A protein surface that mixes carboxylates, basic side chains and exposed hydrocarbon poses a double problem: a binder must replace the water it strips from the charges while fitting closely over the nonpolar parts. Our site, on the response regulator rcp1 from Rhodocyclales, is such a surface, with an aspartate-rich loop near helices that carry both charged and hydrophobic groups. The binder is an antibody Fv.

Target: MASSTVMLIEDAADDAELISQALADDIPREQILVFADGGAALDYLFCRGDHAGRDPAELPAFILLDLKLPRLSGFDILKEIRGNDITHLIPVTVLSASDDADDVRTAAMLGANSYVHKAGDFARQRDDLARLARYWLDLNIPPPASARH

Starting design: VH: EVQLQESGPSLVKPSQTLSLTCSVTGDSVTRDLWSWIRKFPGNKLEYMGYISRRGRADYHPSLKSRISITRDTSKNQHYLQLSSVTTEDTATYYCANRSGAYWGEGTLVTVSA VL: DIVLTQSPATLSVTPGDSVSLSCRASQSIFDSLHWYQQKSHESPRLLIKYATELESGIPSRFSGSGSGTDFTLSINSVETEDFGMYFCQQSFGTQRTFGGGTKLEIK

The two are predicted to dock like this:
Amino acid sequence: MASSTVMLIEDAADDAELISQALADDIPREQILVFADGGAALDYLFCRGDHAGRDPAELPAFILLDLKLPRLSGFDILKEIRGNDITHLIPVTVLSASDDADDVRTAAMLGANSYVHKAGDFARQRDDLARLARYWLDLNIPPPASARH
Amino acid sequence: EVQLQESGPSLVKPSQTLSLTCSVTGDSVTRDLWSWIRKFPGNKLEYMGYISRRGRADYHPSLKSRISITRDTSKNQHYLQLSSVTTEDTATYYCANRSGAYWGEGTLVTVSA
Amino acid sequence: DIVLTQSPATLSVTPGDSVSLSCRASQSIFDSLHWYQQKSHESPRLLIKYATELESGIPSRFSGSGSGTDFTLSINSVETEDFGMYFCQQSFGTQRTFGGGTKLEIK
Repeated sequence: MASSTVMLIEDAADDAELISQALADDIPREQILVFADGGAALDYLFCRGDHAGRDPAELPAFILLDLKLPRLSGFDILKEIRGNDITHLIPVTVLSASDDADDVRTAAMLGANSYVHKAGDFARQRDDLARLARYWLDLNIPPPASARH
Repeated sequence: EVQLQESGPSLVKPSQTLSLTCSVTGDSVTRDLWSWIRKFPGNKLEYMGYISRRGRADYHPSLKSRISITRDTSKNQHYLQLSSVTTEDTATYYCANRSGAYWGEGTLVTVSA
Repeated sequence: DIVLTQSPATLSVTPGDSVSLSCRASQSIFDSLHWYQQKSHESPRLLIKYATELESGIPSRFSGSGSGTDFTLSINSVETEDFGMYFCQQSFGTQRTFGGGTKLEIK
């Protein structure tokens, strides 16, 4: 299986669609896993509930994570991802409308790999997300798929 | 030097909309993040929300249904509107930049019939 | 929201005393804690940012320490202009919150 999935955690359906369209030139739509609920995203990653049969070694190539989510904040989700032995190395980019330096600081302290602002203009967002996808998929050297301890 | 000044009515009736203006001098309203904070009787401080450099506002969830923070870049001002006020909204209202380095003098708003 | 608990509520001291004010967070906020002073009829004044960083123009008798959940503001040799309210505030969560305050008053 040479294809890579990308996880998008975004509760606003309009934003999720725009982000998916912006990624479409670099990532086939069927490889973009969209979760509107942070708990559901964690269930997928941790192989819980409806995802109990999923292969835990088949992880997203990277995660796009919004901060403002209804039940669990993006910071809560990031903390959970980094605290789990299977998921703690997945690249996570916070993709957020917040330009508050303290949100950037918190994301970094919780182990986000990068922080990207949502662009207000679709053409700009498409360009930004194309750069991001090509970085994670083409340029970045990911860590080994798993390390047993 | 950055200076902020709040202005608006000191008395508002219940169910009306509280409207305040923050005038910014010494910096452009588009180059920083600008917040509204209020201090209740009894010295309790509450962060109400802010407007970003890009003009997007973010609000405390408890206020989201009745708060609006906007700006006018030509006047170098940002604004607070709080609808459907009650006596529990009586407080001193401050504008500040997000880092807290610059604060306005504050304006007491009393909500009373 | 992240709750900040300040203690004591009131601290009565004589000028020249050294004091410590406590702020405890309901979860780890790393170093994302800030200290403000507010005197009667004045706006809050930032003293310390990111737990330990003294704000420009603040006298060196003020210092901050701590990380994680437990933070301290120290005033070495209290001066008469230091009496007033002290608040801690966190910028770690998606919602910024303030502590309930400590009143520093003359004995």

Every structure and outcome here reflects what a computational model expects of the interface, and none is a laboratory measurement. Binder residues carry the prefix VH or VL, and unprefixed residues belong to the target. Numbering runs sequentially along each chain and follows no antibody scheme. Each round mutates the best design so far, called the reference, and is judged against it.

We begin in CDR-L3 with VL p.Gly93Ala, which basically pushes predicted binding sharply downward. The glycine only grazes Phe75 and Asp103, yet with alanine the model finds no reliable placement for the Fv. There may be no room for a methyl group, or the loop may need backbone angles that favor glycine.

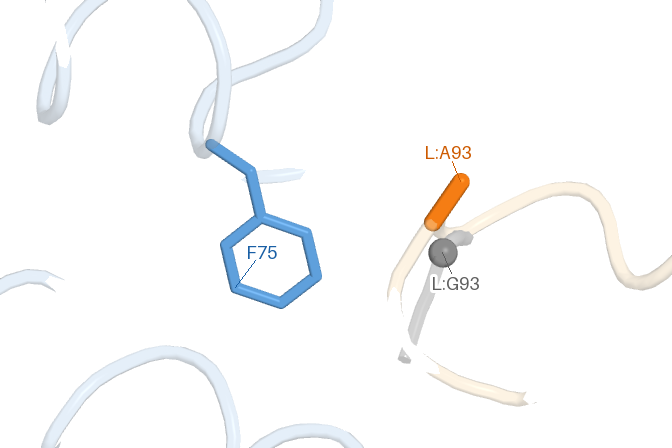
VL p.Gly93Ala near Phe75, with the old side chain in gray, the new one in orange and target residues in blue. In every panel, a dashed line is a polar contact in that particular model; the text counts only contacts that most of the models share.

Looking at VL p.Phe30Met in CDR-L1, the computed binding verdict is strongly unfavorable. The phenyl ring rests against Met109, whereas the variant has no dependable bound arrangement. Methionine is also hydrophobic, so the ring's shape and rigidity probably matter.

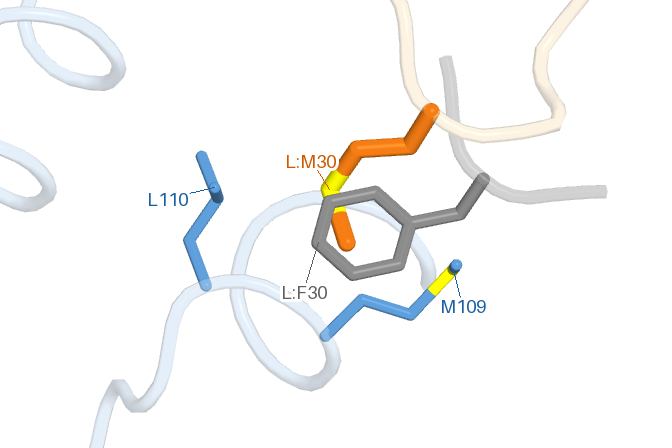
VL p.Phe30Met beside Met109 and Leu110.

A note on VH p.Arg98Met in CDR-H3: it greatly weakens predicted affinity for the target. The arginine lies against Asp100 and forms a salt bridge with it. Methionine offers a long chain without the charge, and the docking becomes uncertain, suggesting that this carboxylate needs its cationic partner.

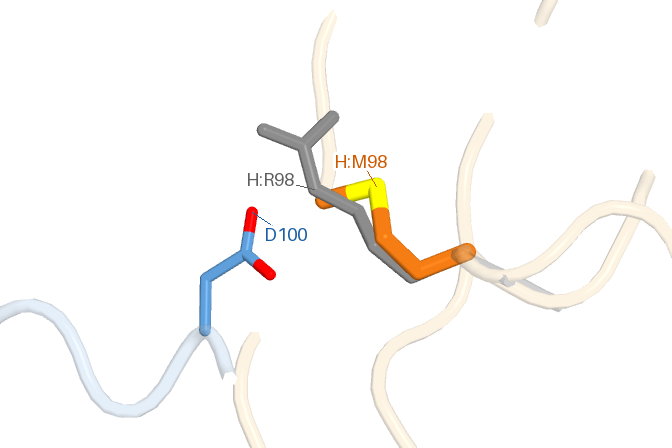
VH p.Arg98Met near Asp100, with the variant overlaid on the reference pose.

Basically, VH p.Ala101Asp in CDR-H3 pushes modelled binding upward. Neither side chain keeps a steady contact with the target. Elsewhere, VH Arg56 comes to rest on Ala97, and VH Tyr50 loses its hydrogen bond to Ser98. These shifts do not clearly explain the gain, which may be indirect. This variant becomes the reference.

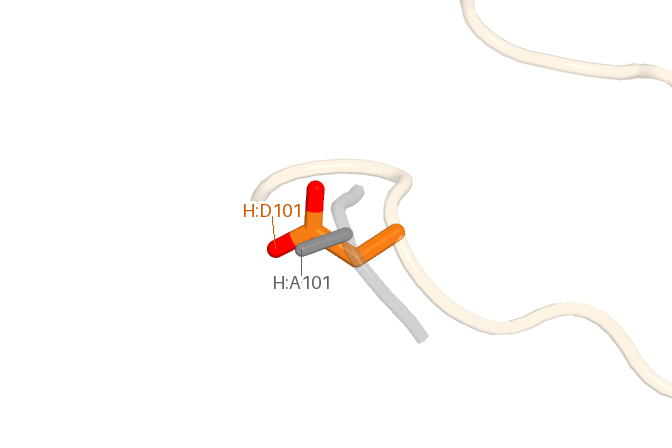
VH p.Ala101Asp, with no target residue close enough to draw.

For VH p.Leu33Met in CDR-H1, the predicted binding verdict is heavily unfavorable. Leucine sits against Asp99 and Asp100, and with methionine no convincing complex emerges. A compact, branched side chain may fit this acidic loop better than a longer, flexible one.

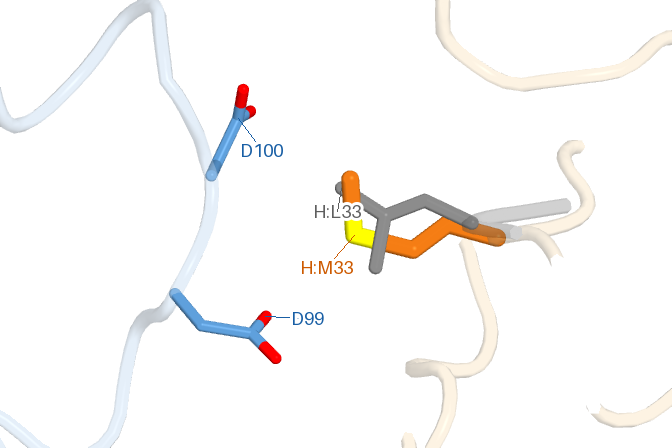
VH p.Leu33Met beside Asp99 and Asp100.

Note that VL p.Phe92Trp in CDR-L3 severely weakens expected affinity. The phenylalanine covers Thr106 and Leu110 while its backbone hydrogen-bonds to Thr106. The tryptophan variant cannot be placed with confidence, perhaps because the larger indole does not fit against the helix without displacing that backbone.

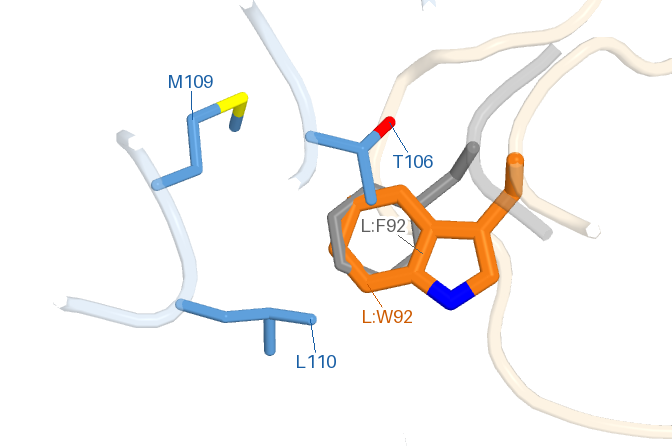
VL p.Phe92Trp with Thr106, Met109 and Leu110.

The next round combines VH p.Leu33Pro in CDR-H1 with VH p.Ser52Gly and VH p.Arg56Asp in CDR-H2, and pushes predicted binding far downward. In the reference, the leucine meets Asp99 and Asp100, the serine brushes Asp99, and the arginine leans on Ala97. The variant has no well-defined binding mode. Altered backbone flexibility or added negative charge could be responsible, but we cannot separate the mutations.

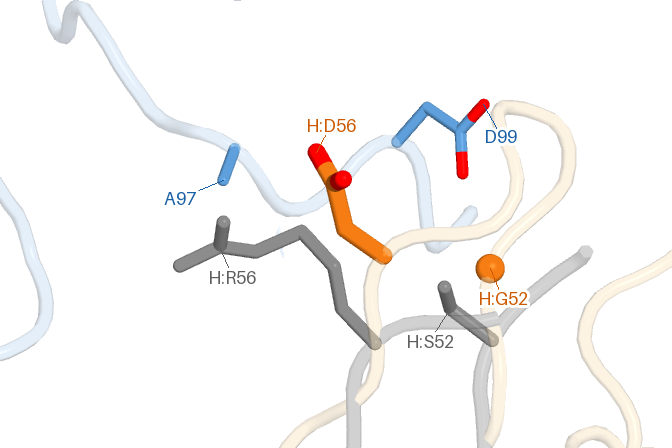
VH p.Arg56Asp and VH p.Ser52Gly near Ala97 and Asp99.

Looking at VL p.Thr94Ile in CDR-L3, the computed binding verdict is favorable. Threonine touches only Phe75; isoleucine keeps that contact and also reaches Leu67, Lys68 and Ser73. Both are beta-branched, so exchanging the hydroxyl for an ethyl group plausibly preserves the loop's shape while filling a partly nonpolar patch. The isoleucine joins VH Asp101 in the reference.

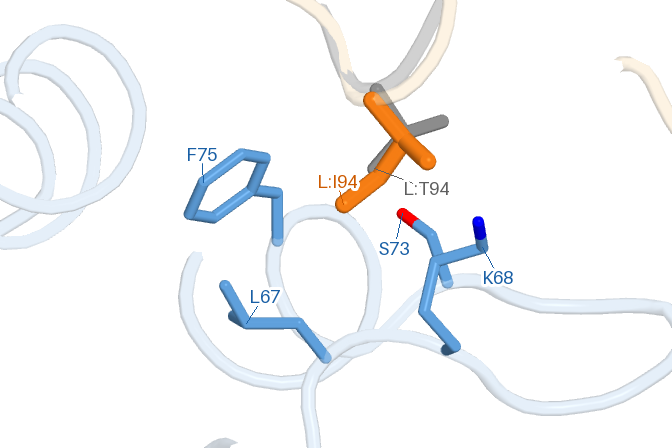
VL p.Thr94Ile among Leu67, Lys68, Ser73 and Phe75.

A note on VH p.Asp58Phe in CDR-H2: it leaves predicted affinity about as is. A salt bridge to Lys68 gives way to a ring lying across Lys68, Ala97 and Ser98. VH Tyr50 also regains its hydrogen bond to Ser98, and the VH Arg53 backbone makes one to Asp99. These gains seem to balance the lost ion pair, and the reference keeps its aspartate.

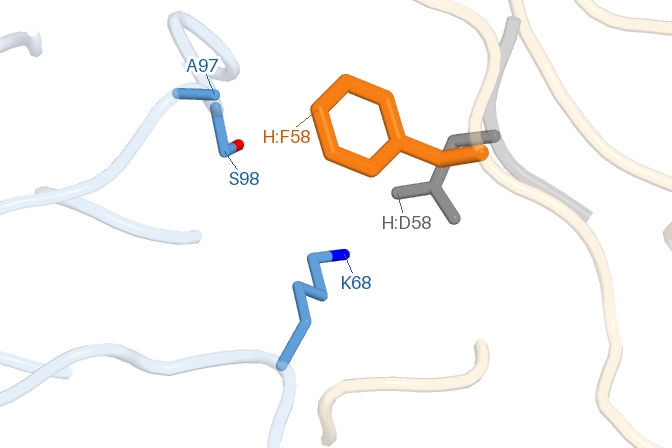
VH p.Asp58Phe with Lys68, Ala97 and Ser98.

Basically, VL p.Tyr50Phe in CDR-L2 sends modelled binding steeply downward. The ring still lies against Arg105, but the hydrogen bond to Asp102 disappears. Since only a hydroxyl is removed, we can reasonably infer that donating to this carboxylate is worth a great deal.

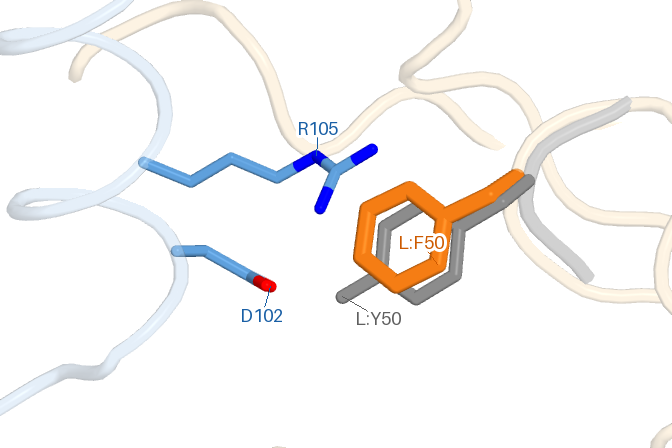
VL p.Tyr50Phe beside Asp102 and Arg105.

Taking VH p.Leu33Lys, VH p.Asp58Gly and VL p.Tyr50Lys together, the predicted binding verdict is strongly unfavorable. The original residues supply, respectively, packing against Asp99 and Asp100, the salt bridge to Lys68, and contacts with Asp102 and Arg105. Without them the model settles on no trustworthy complex. No single mutation can be blamed, but adding lysines near an acidic surface apparently does not replace a specific fit.

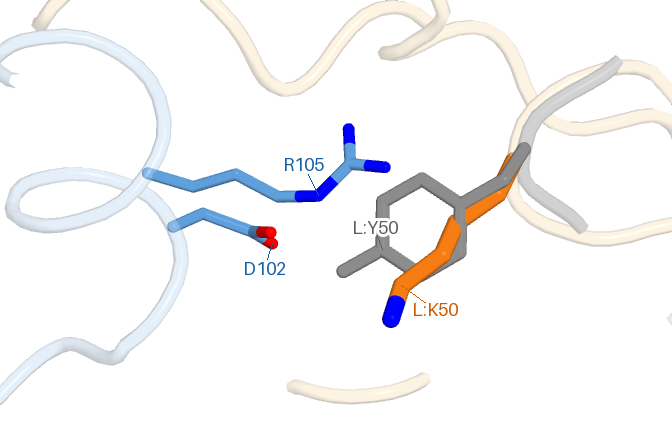
VL p.Tyr50Lys near Asp102 and Arg105, with the variant overlaid on the reference pose.

Note that VL p.Gly93Ala, now made on the updated reference, again greatly weakens expected affinity. The glycine just skims Phe75, and alanine leaves the docking unresolved. The same result in two backgrounds strengthens the case for a constraint of space or backbone geometry.

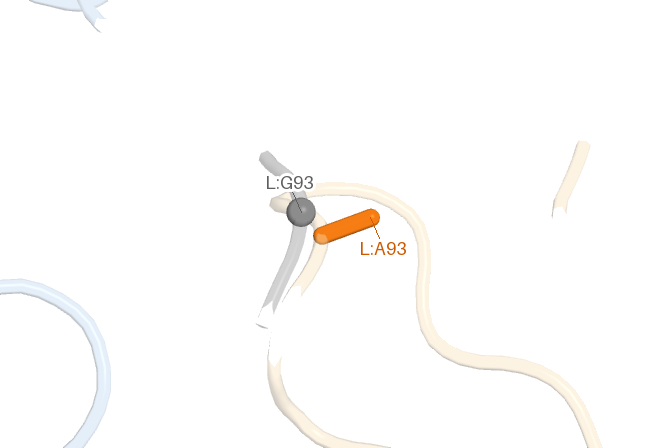
VL p.Gly93Ala, with no target residue within drawing range.

In CDR-L1, VL p.Ser32Asp pushes computed binding far downward. Serine hydrogen-bonds to Arg105, so one might expect aspartate to form a salt bridge, yet no credible bound structure results. Neighboring VL Asp31 already pairs with Arg105, and another carboxylate may bring repulsion and a desolvation cost.

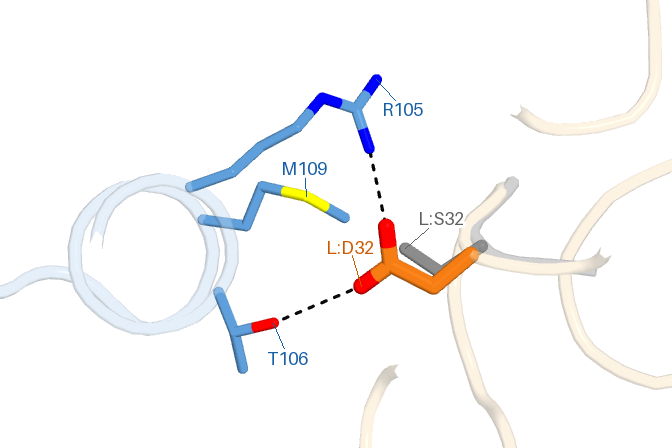
VL p.Ser32Asp with Arg105, Thr106 and Met109.

Looking at VL p.Ile94Pro, the modelled binding verdict is unfavorable. Proline retains Ser73 but loses Leu67, Lys68 and Phe75, while VH Arg98 gains some packing against Asp100. With its side chain tied back to the backbone, proline probably lacks the reach to cover this patch.

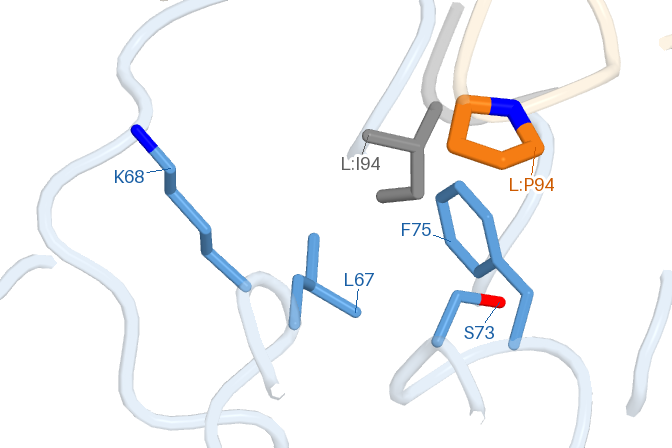
VL p.Ile94Pro among Leu67, Lys68, Ser73 and Phe75.

A note on VH p.Arg53Lys, VL p.Phe30Tyr and VL p.Gly93Ile: together they severely weaken predicted affinity. In the reference, the arginine engages both the backbone and the carboxylate of Asp99, the phenylalanine meets Met109, and the glycine lightly touches Phe75. The variant's placement is too uncertain to read contacts from. The alanine results make the loss of glycine a likely contributor, though this round does not isolate it.

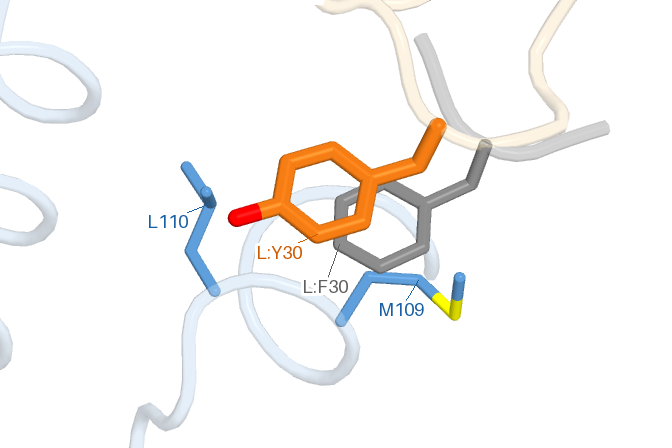
VL p.Phe30Tyr beside Met109 and Leu110.

Basically, combining VH p.Arg31Ser, VH p.Arg56Glu and VH p.Asp58Phe pushes predicted binding upward. VH position 31, in CDR-H1, has no lasting target contact before or after. VH Arg56 grazes Ala97 and Ser98, and its glutamate replacement grazes only Ala97. The phenylalanine again trades the salt bridge for contact with Lys68, Ala97 and Ser98, and the hydrogen bonds from VH Tyr50 to Ser98 and from the VH Arg53 backbone to Asp99 return. Because the phenylalanine alone is neutral, the gain appears to need one or both arginine replacements, for reasons the contacts do not reveal. All three mutations enter the reference.

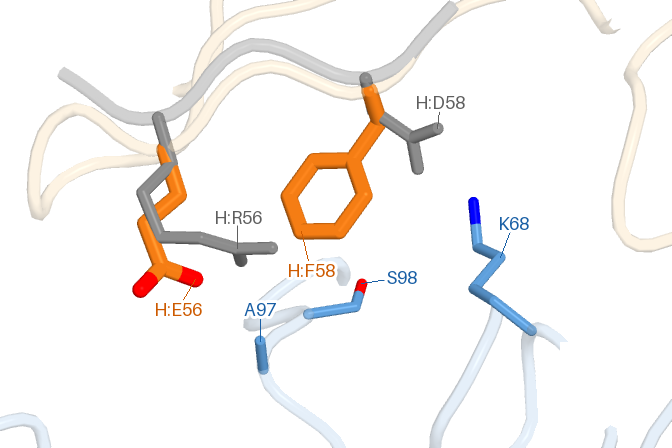
VH p.Asp58Phe and VH p.Arg56Glu near Lys68, Ala97 and Ser98.

For VL p.Tyr50His, the computed binding verdict is unfavorable. Histidine stays against Arg105 but makes no hydrogen bond to Asp102, and the VH Arg53 backbone loses its bond to Asp99. Imidazole can donate a hydrogen bond but is probably too short here. As with phenylalanine, a ring alone seems insufficient, and the tyrosine stays.

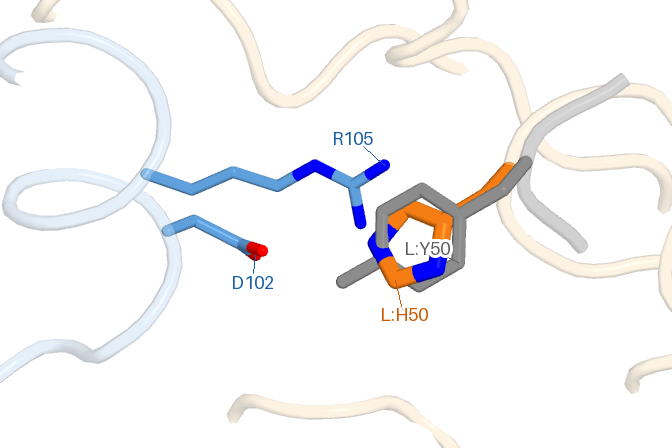
VL p.Tyr50His beside Asp102 and Arg105.

The best design overall therefore carries VH p.Arg31Ser, VH p.Arg56Glu, VH p.Asp58Phe, VH p.Ala101Asp and VL p.Thr94Ile. It is predicted to bind far better than the starting design, with moderate confidence in the modelled interface.

Final design: VH: EVQLQESGPSLVKPSQTLSLTCSVTGDSVTSDLWSWIRKFPGNKLEYMGYISRRGEAFYHPSLKSRISITRDTSKNQHYLQLSSVTTEDTATYYCANRSGDYWGEGTLVTVSA VL: DIVLTQSPATLSVTPGDSVSLSCRASQSIFDSLHWYQQKSHESPRLLIKYATELESGIPSRFSGSGSGTDFTLSINSVETEDFGMYFCQQSFGIQRTFGGGTKLEIK

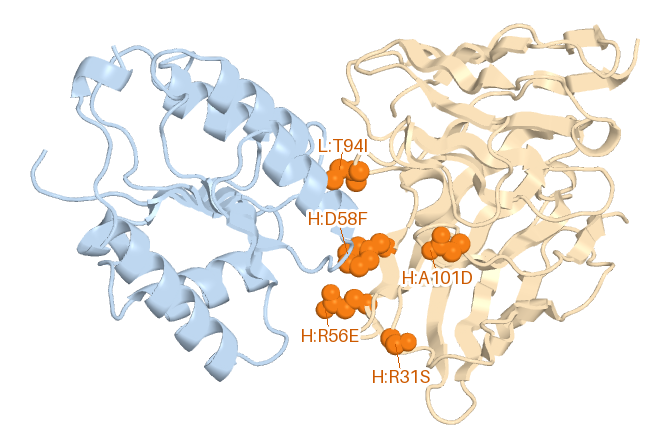
The whole final complex, with the target in pale blue, the binder in pale orange and side chains that differ from the start as orange spheres.

What does this target want from a binder? Around its aspartates, the predictions favor precisely placed cations and hydrogen-bond donors: arginine at VH 98 for Asp100, and tyrosine at VL 50 for Asp102, with leucine at VH 33 fitted against the loop. VH Arg53 pairs with Asp99, VL Arg96 with Asp100 and Asp102, and VL Asp31 with Arg105, although none of these three is tested alone.

Over the nonpolar surface, the predictions favor phenylalanine at VL 30 and VL 92 against the helix bearing Met109 and Leu110, and isoleucine at VL 94 reaching Leu67, Lys68 and Phe75. VH 58 accepts either aspartate or phenylalanine, with the best result coming from the ring alongside VH Ser31 and VH Glu56. Aspartate is preferred to alanine at VH 101 despite making no steady contact.

The predictions argue against enlarging VL Gly93, placing a carboxylate at VL 32, putting proline at VL 94, or removing the VH Arg98 charge or the VL Tyr50 hydroxyl. They also discourage treating hydrophobic residues as interchangeable at VH 33, VL 30 and VL 92, where shape appears to count as much as chemical class.